# Shaping a nanobody interface against holo-[acyl-carrier-protein] synthase

The target is holo-[acyl-carrier-protein] synthase from Chlorobiaceae.

Target sequence: MVNHCDIGVDIVDIRRIRKSFEKYGDSFLRRVLTEKEISYCKGKKDMMPSVAARFAAKEAISKAVGSGISGGFSWRSVEIDNDEHGKPFMRVLDRSLGIQDSSISLSLSHDGDYAVAFVQIEC

Starting nanobody: QLQLVESGGGLVQAGGSMRLSCAASRNISNYLMGWHRQAPGKQRELVAKIYQKDTGYADSVKGRFTISRDNTKNTVYLQMNSLKVEDTAVYYCAAVDPASMTIYWGQGTQVTVSS

Modelled complex:
Amino acid sequence: MVNHCDIGVDIVDIRRIRKSFEKYGDSFLRRVLTEKEISYCKGKKDMMPSVAARFAAKEAISKAVGSGISGGFSWRSVEIDNDEHGKPFMRVLDRSLGIQDSSISLSLSHDGDYAVAFVQIEC
Amino acid sequence: QLQLVESGGGLVQAGGSMRLSCAASRNISNYLMGWHRQAPGKQRELVAKIYQKDTGYADSVKGRFTISRDNTKNTVYLQMNSLKVEDTAVYYCAAVDPASMTIYWGQGTQVTVSS
Repeated sequence: MVNHCDIGVDIVDIRRIRKSFEKYGDSFLRRVLTEKEISYCKGKKDMMPSVAARFAAKEAISKAVGSGISGGFSWRSVEIDNDEHGKPFMRVLDRSLGIQDSSISLSLSHDGDYAVAFVQIEC
Repeated sequence: QLQLVESGGGLVQAGGSMRLSCAASRNISNYLMGWHRQAPGKQRELVAKIYQKDTGYADSVKGRFTISRDNTKNTVYLQMNSLKVEDTAVYYCAAVDPASMTIYWGQGTQVTVSS
């Protein structure tokens, strides 16, 4: 039986993300998100919950790999994408992490002022 | 349903210390736990969070506040040192269940810092 090897969870205040976007605009988005992620979020009526969820997901995976964002894991080491049914999944862009996309489970949620992400890496 | 009960709030003079507790009705070892606060007329803000051994803090409290947990007691703590008048708020315990992605809230405990 395969057990959970690494788990990350994070919560992000959507209002804080919105303030950063109001201040810095698209340069803020491009610092953290891929162009594909930006296009997806901009397709929403209000893009900020989707942006915040991706922040939370990237924080969550950085914790699951044990380095955190500042520890050599960058915001753009992964990309959140959606399948044909709209279900989010995580794509690994930095191959030096040694993690297969198929070993990552991703859950995203947002409600009210908060976005939450849960990430699990299968050994 | 998970129930959260905060305690330990009250009146304290600026520069003082206070410890808040949040008792959970069941095992919280897998939950993302956090403390939020809401000052009068202001929006609620995240103060501190903990998942397993990983912690995070709002910039306004870094170096002064410490979140910790005791999983054997299903309890999360917030140690608040060097308190300032602007720390006056109702402090809420929050728990995120990763399985359901549900956020649970306590009813809050008042902290008043007098000059």

Every structure and every effect on binding described here is a computational prediction, not a measurement.

## The binder's loops and the strand around target Val9

The first mutant, K49H in the binder's CDR2 (numbered sequentially along the chain), ranks far worse than the starting design. Binder Lys49 forms a salt bridge with target Asp10 and a hydrogen bond to the backbone of target Ile11, despite the like charge of target Lys63 nearby. With histidine, shorter and mostly uncharged, the nanobody cannot be placed reliably, perhaps because it lacks both the reach and the charge.

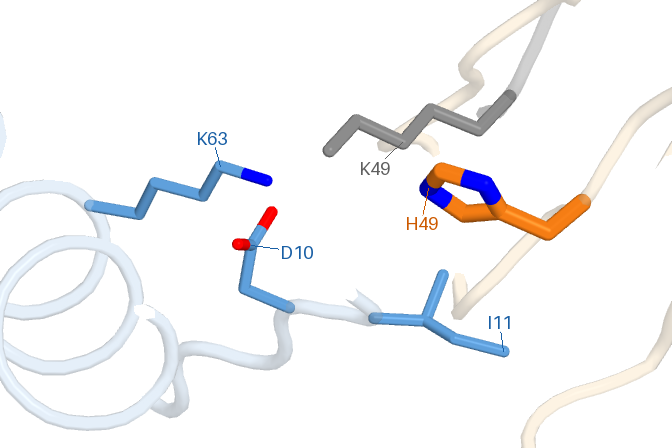
K49H, with the old side chain in gray, the new one in orange and target Asp10, Ile11 and Lys63 in blue. Only one of the repeated predictions is pictured each time, with dashes for its possible hydrogen bonds; the text counts only contacts that most of the models share.

Y51E, also in CDR2, is strongly disfavored by the calculation, so the starting design remains the incumbent, the best so far. Binder Tyr51 rests against target Ile7 and Val9. Glutamate leaves no dependable binding mode, plausibly because a charge is costly to bury against these hydrophobic side chains.

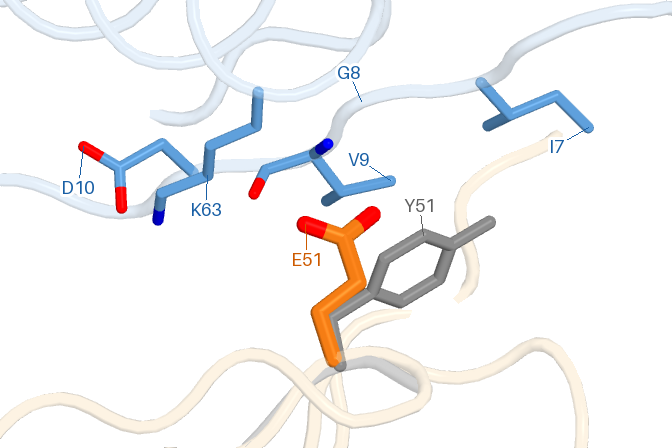
Y51E, laid onto the incumbent's pose beside target Ile7, Val9, Asp10 and Lys63.

In CDR3, P98G makes the modelled interaction weaker. Binder Pro98 sits against target Val9 and Phe118, which glycine only grazes. Binder Tyr51 gains contact with target Gly8 and a hydrogen bond to the target's Ile7 backbone, but binder Met101 loses target Ala117 and Phe118. Proline's rigid ring may therefore both supply surface and hold the loop in shape.

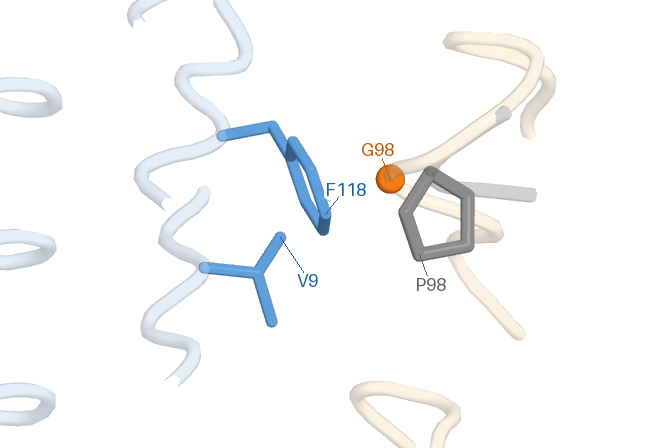
P98G next to target Val9 and Phe118.

Back in CDR2, K49Y is expected to hurt a great deal. Tyrosine is long and can donate a hydrogen bond, but it cannot replace the salt bridge to target Asp10, and no convincing complex emerges. Size and polarity alone seem insufficient here.

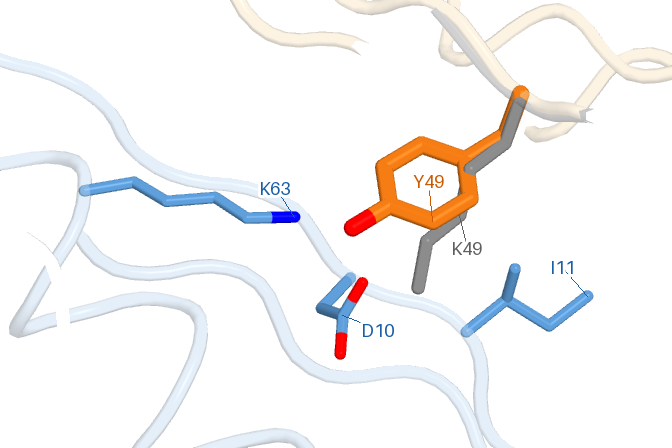
K49Y, overlaid on the incumbent's pose near target Asp10, Ile11 and Lys63.

The CDR2 substitution Q52G ranks about the same as the incumbent and is not kept. Binder Gln52 only brushes target Ile7, and glycine makes no lasting contact, so there appears to be little to lose.

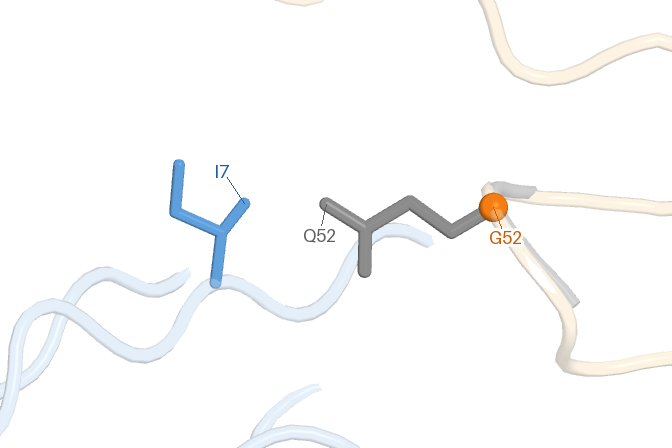
Q52G beside target Ile7.

With L32F in CDR1, the nanobody is expected to be a much weaker binder. Its Leu32 nestles against target Val9, Asp10 and Ile11, whereas the mutant has no well-defined place on the target. Both side chains are hydrophobic, which points to the ring's size or shape as the trouble.

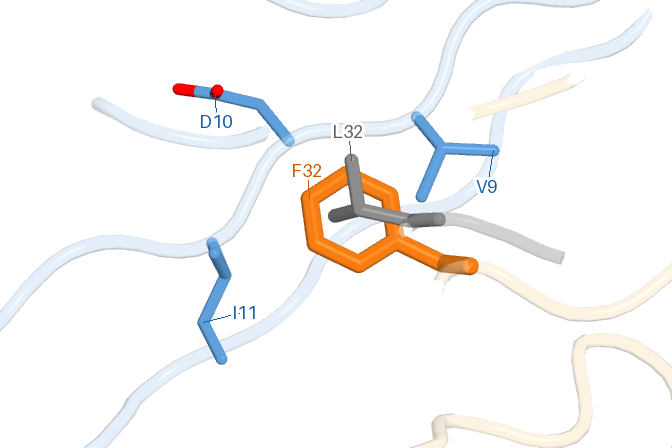
L32F with target Val9, Asp10 and Ile11.

## CDR3 and the strands around target Val116

M101W ranks far below the incumbent. Binder Met101 spans two target strands, touching Ser107, Leu108 and Ser109 on one and Val116, Ala117 and Phe118 on the other. Tryptophan yields no reliable complex, possibly because a rigid double ring cannot follow the surface as flexible methionine does.

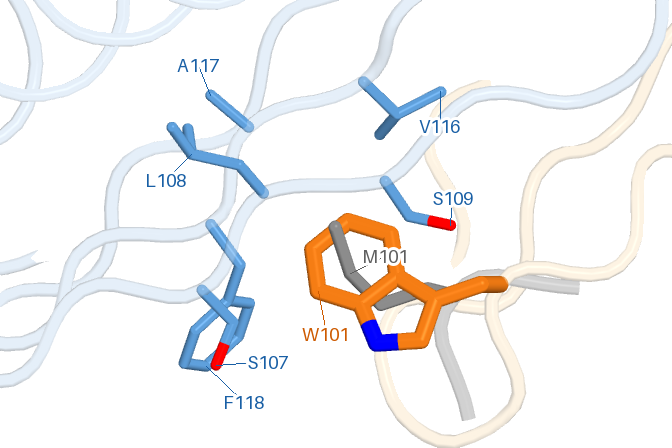
M101W with target Ser107 to Ser109 and Val116 to Phe118.

The calculation heavily disfavors I103N. Binder Ile103 makes a hydrophobic contact with target Val116, and with asparagine the nanobody's placement becomes uncertain. Asparagine is not much smaller, but its polar amide is probably a poor partner for valine.

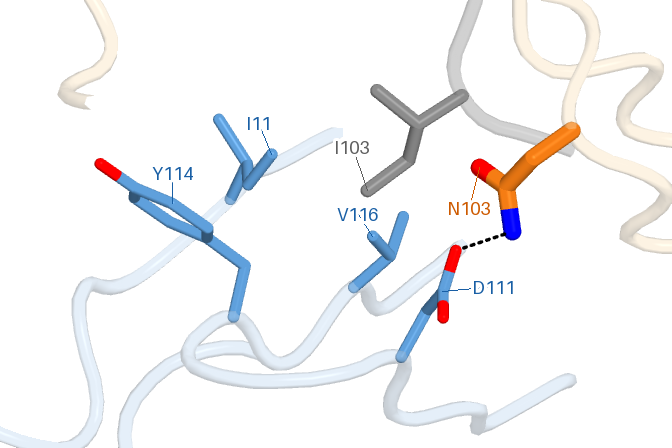
I103N among target Ile11, Asp111, Tyr114 and Val116.

With V96Y, the modelled interaction gets much weaker. Binder Val96 also leans on target Val116, and the tyrosine mutant finds no trustworthy arrangement. A space suited to valine may have no room for a phenol ring.

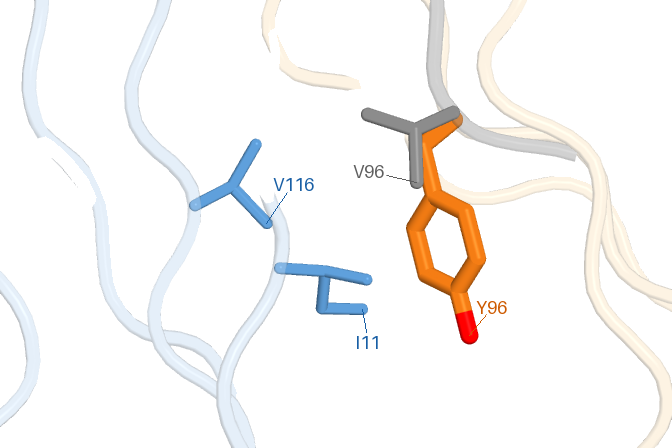
V96Y near target Ile11 and Val116.

## CDR2 and the surroundings of target Lys63

K49E is expected to hurt badly. Reversing the charge could in principle attract target Lys63, but it also sets an acid against target Asp10, the former salt bridge partner, and no credible complex results. Together with histidine and tyrosine, glutamate suggests that pairing with Asp10 matters more than escaping the nearby positive charge.

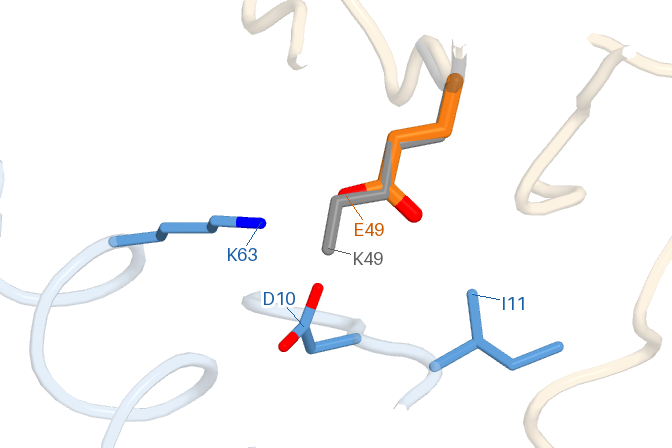
K49E, placed on the incumbent's pose with target Asp10, Ile11 and Lys63.

Y51F is favored by the calculation and becomes the incumbent. Binder Phe51 keeps the tyrosine's contacts with target Ile7 and Val9. Elsewhere, binder Gln43 gains a hydrogen bond to target Lys19, while binder His36 loses one to target Tyr114. These contacts do not clearly explain the gain, though a ring without a hydroxyl may be easier to bury on a hydrophobic patch.

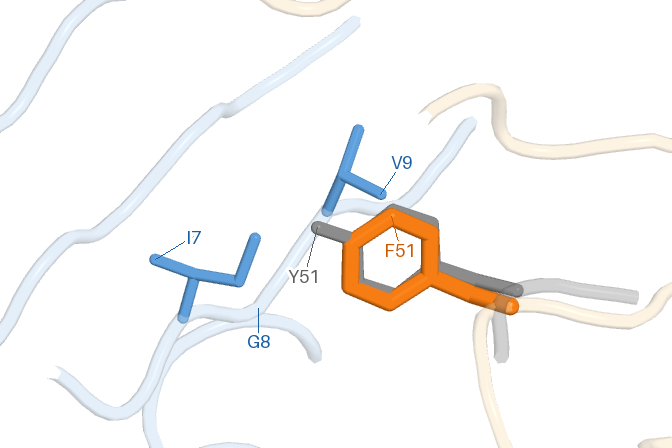
Y51F alongside target Ile7, Gly8 and Val9.

Added to Y51F, D54F ranks better and is carried forward too. Binder Asp54 only skims target Lys63, but phenylalanine lies against that helix residue and the target's Gly66, Ser67 and Gly68 loop. Glycines leave the backbone exposed, which probably suits a flat ring.

Binder Asn30 also gains contact with target Ile7. The hydrogen bond from binder His36 to target Tyr114 returns, and that from binder Gln43 to target Lys19 goes. Binder Lys49 bonds to the target's Ile11 backbone, as it does in the starting design, and is no longer close to the charge of target Lys63.

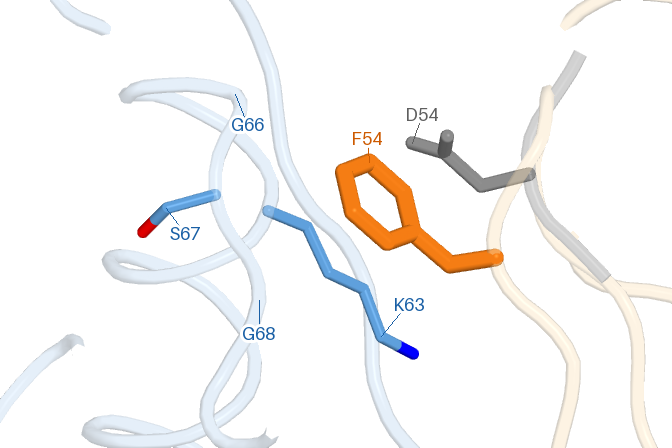
D54F with target Lys63, Gly66, Ser67 and Gly68.

## CDR3 beside target Tyr114

I103W is strongly disfavored relative to the Y51F/D54F incumbent. Binder Ile103 now touches target Ile11, Tyr114 and Val116, and tryptophan reaches the same residues. Its neighbours change, however: binder Val96 loses target Val116 and binder Trp105 loses target Tyr114, although binder Leu46 gains a backbone hydrogen bond to that tyrosine. The large ring may crowd the site. Taken with I103N, this suggests a preference for a medium-sized hydrophobic residue.

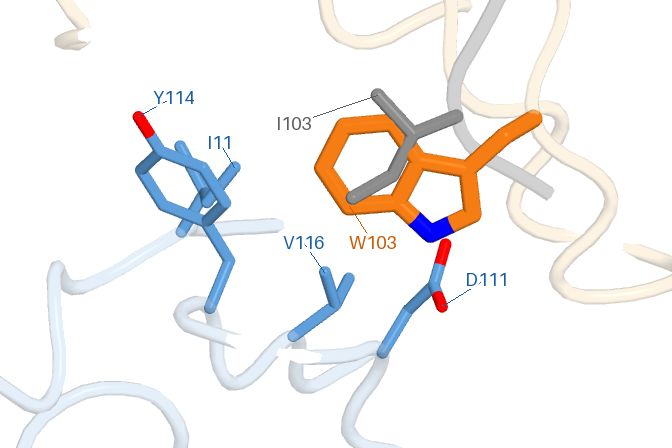
I103W among target Ile11, Asp111, Tyr114 and Val116.

## CDR2 and CDR1, from the target's glycine loop to its Val9 strand

F54E makes the modelled interaction far weaker. The ring's contacts with target Lys63 and Gly66 to Gly68 vanish, and glutamate finds no steady partner, not even that lysine. Binder Asn30 loses target Ile7, binder Phe51 loses target Lys63, and binder Lys53 loses a hydrogen bond to the target's Gly66 backbone. Binder Lys49 again lies near the like charge of target Lys63. The ring seems to help seat the residues around it.

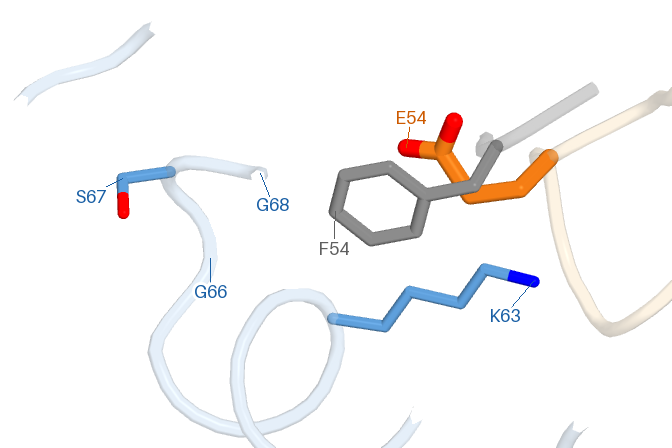
F54E with target Lys63 and Gly66 to Gly68.

The F51N mutant is expected to be a much weaker binder. In the incumbent, Phe51 covers target Ile7, Gly8, Val9 and Lys63, while asparagine only just reaches the last two. The binder also loses its Asn30 contact with target Ile7 and the hydrogen bonds from its Lys49 and Lys53 to the target backbone, and its Lys49 sits close to target Lys63. A new salt bridge from binder Lys53 to target Asp6 does not compensate. All the variants at position 51 fit a preference for a nonpolar ring.

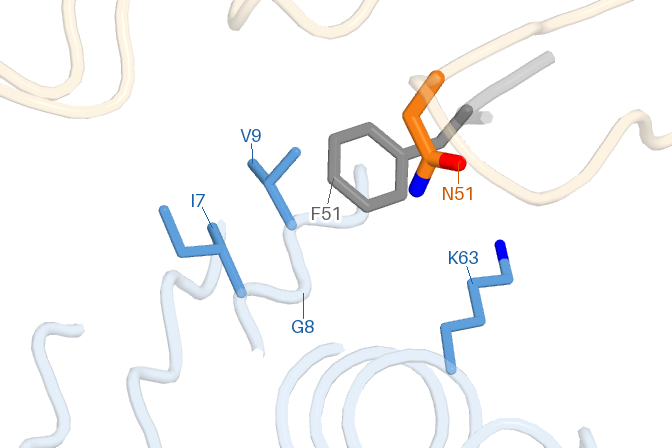
F51N near target Ile7, Gly8, Val9 and Lys63.

L32F, now tried on the Y51F/D54F background, again ranks far worse. Leucine's fit against target Val9, Asp10 and Ile11 gives way to an unresolved binding mode. The changes in CDR2 apparently make this CDR1 site no more tolerant of a ring.

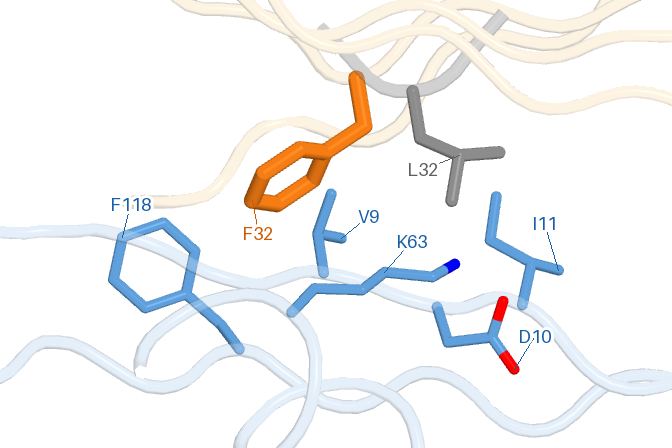
L32F with target Val9, Asp10, Ile11, Lys63 and Phe118.

## The CDR3 and CDR2 edges of the interface

D97E, in CDR3, is expected to help and joins the incumbent. Neither aspartate nor glutamate here has a persistent contact with the target, and the only contact change is that binder Val96 loses target Val116. The contacts do not explain this improvement.

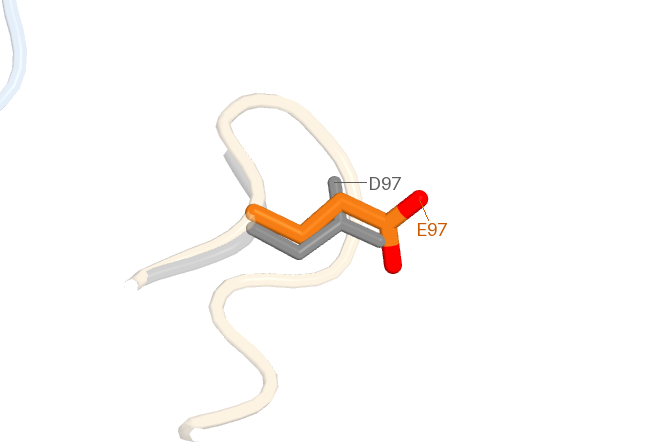
D97E, with no target residue near enough to be drawn.

A99G leaves the ranking essentially unchanged, so the incumbent keeps its alanine. Either residue at this CDR3 position makes only glancing contact with target Phe118, suggesting that the methyl group adds little.

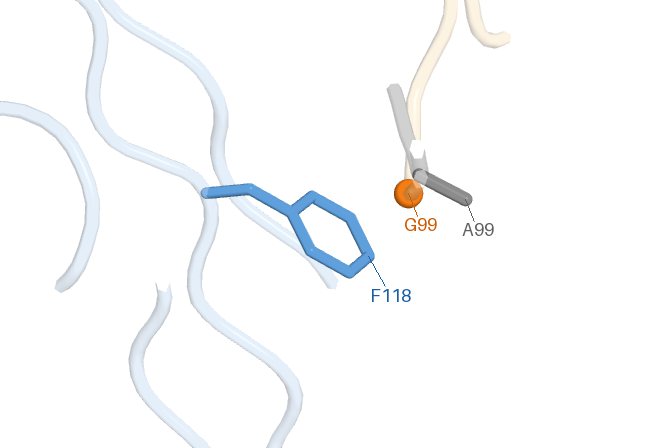
A99G beside target Phe118.

F54D, which restores the starting residue in CDR2, is sharply disfavored by the calculation. Aspartate stays against target Lys63 but gives up target Gly66, Ser67 and Gly68, and binder Lys53 loses its hydrogen bond to the Gly66 backbone. As with glutamate, an opposite charge near the target's lysine appears to be worth much less than a ring covering the loop.

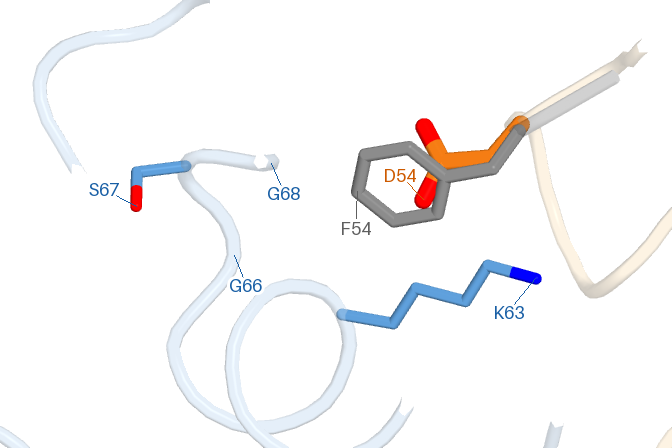
F54D with target Lys63, Gly66, Ser67 and Gly68.

## The whole interface

The best design overall is Y51F/D54F/D97E. It ranks far better than the starting nanobody, and its interface is predicted with confidence.

Final sequence: QLQLVESGGGLVQAGGSMRLSCAASRNISNYLMGWHRQAPGKQRELVAKIFQKFTGYADSVKGRFTISRDNTKNTVYLQMNSLKVEDTAVYYCAAVEPASMTIYWGQGTQVTVSS

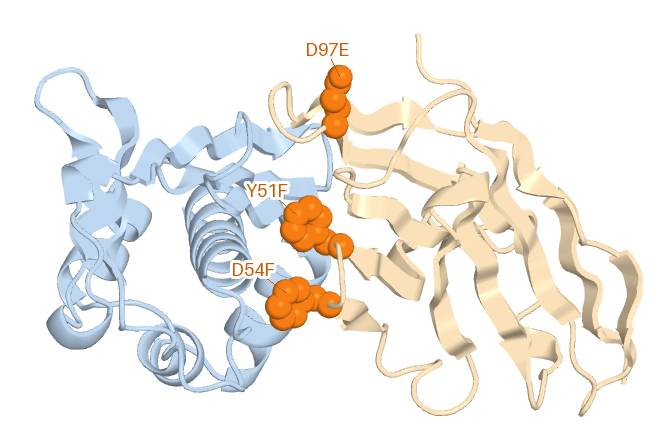
The final complex, with the target in pale blue, the binder in pale orange and the Y51F/D54F/D97E side chains as orange spheres.

The predictions favor a binder that covers the target's strands with closely fitting hydrophobic side chains and supplies a well-placed positive charge. That charge is binder Lys49, paired with target Asp10 and bonded to the target's Ile11 backbone. Around it, the preferred binder residues are leucine at 32 against target Val9 to Ile11, phenylalanine at 51 over target Ile7 to Val9, and phenylalanine at 54 over target Lys63 and the glycine loop.

In CDR3, the calculation prefers proline at 98 beside target Phe118, flexible methionine at 101 across two strands, and compact valine at 96, which ends up against target Val9. Isoleucine at 103 outranks both alternatives tried, although it is not among the final model's main contacts, and glutamate at 97 is favored without a visible reason. The binder's framework contributes too, with His36 and Trp105 on target Tyr114, and Gln43 and Arg44 on target Arg15, though no mutant tests these positions.

The predictions argue against replacing binder Lys49 with a neutral or acidic residue, putting bulky rings at 32, 96, 101 or 103, or placing glycine at 98. They also disfavor glutamate or asparagine at 51, acids at 54 and asparagine at 103, while glycine at 52 or 99 makes little difference. Of the sites tried, an added aromatic ring is expected to help only at 54, where the original side chain leaves nearby target surface uncovered.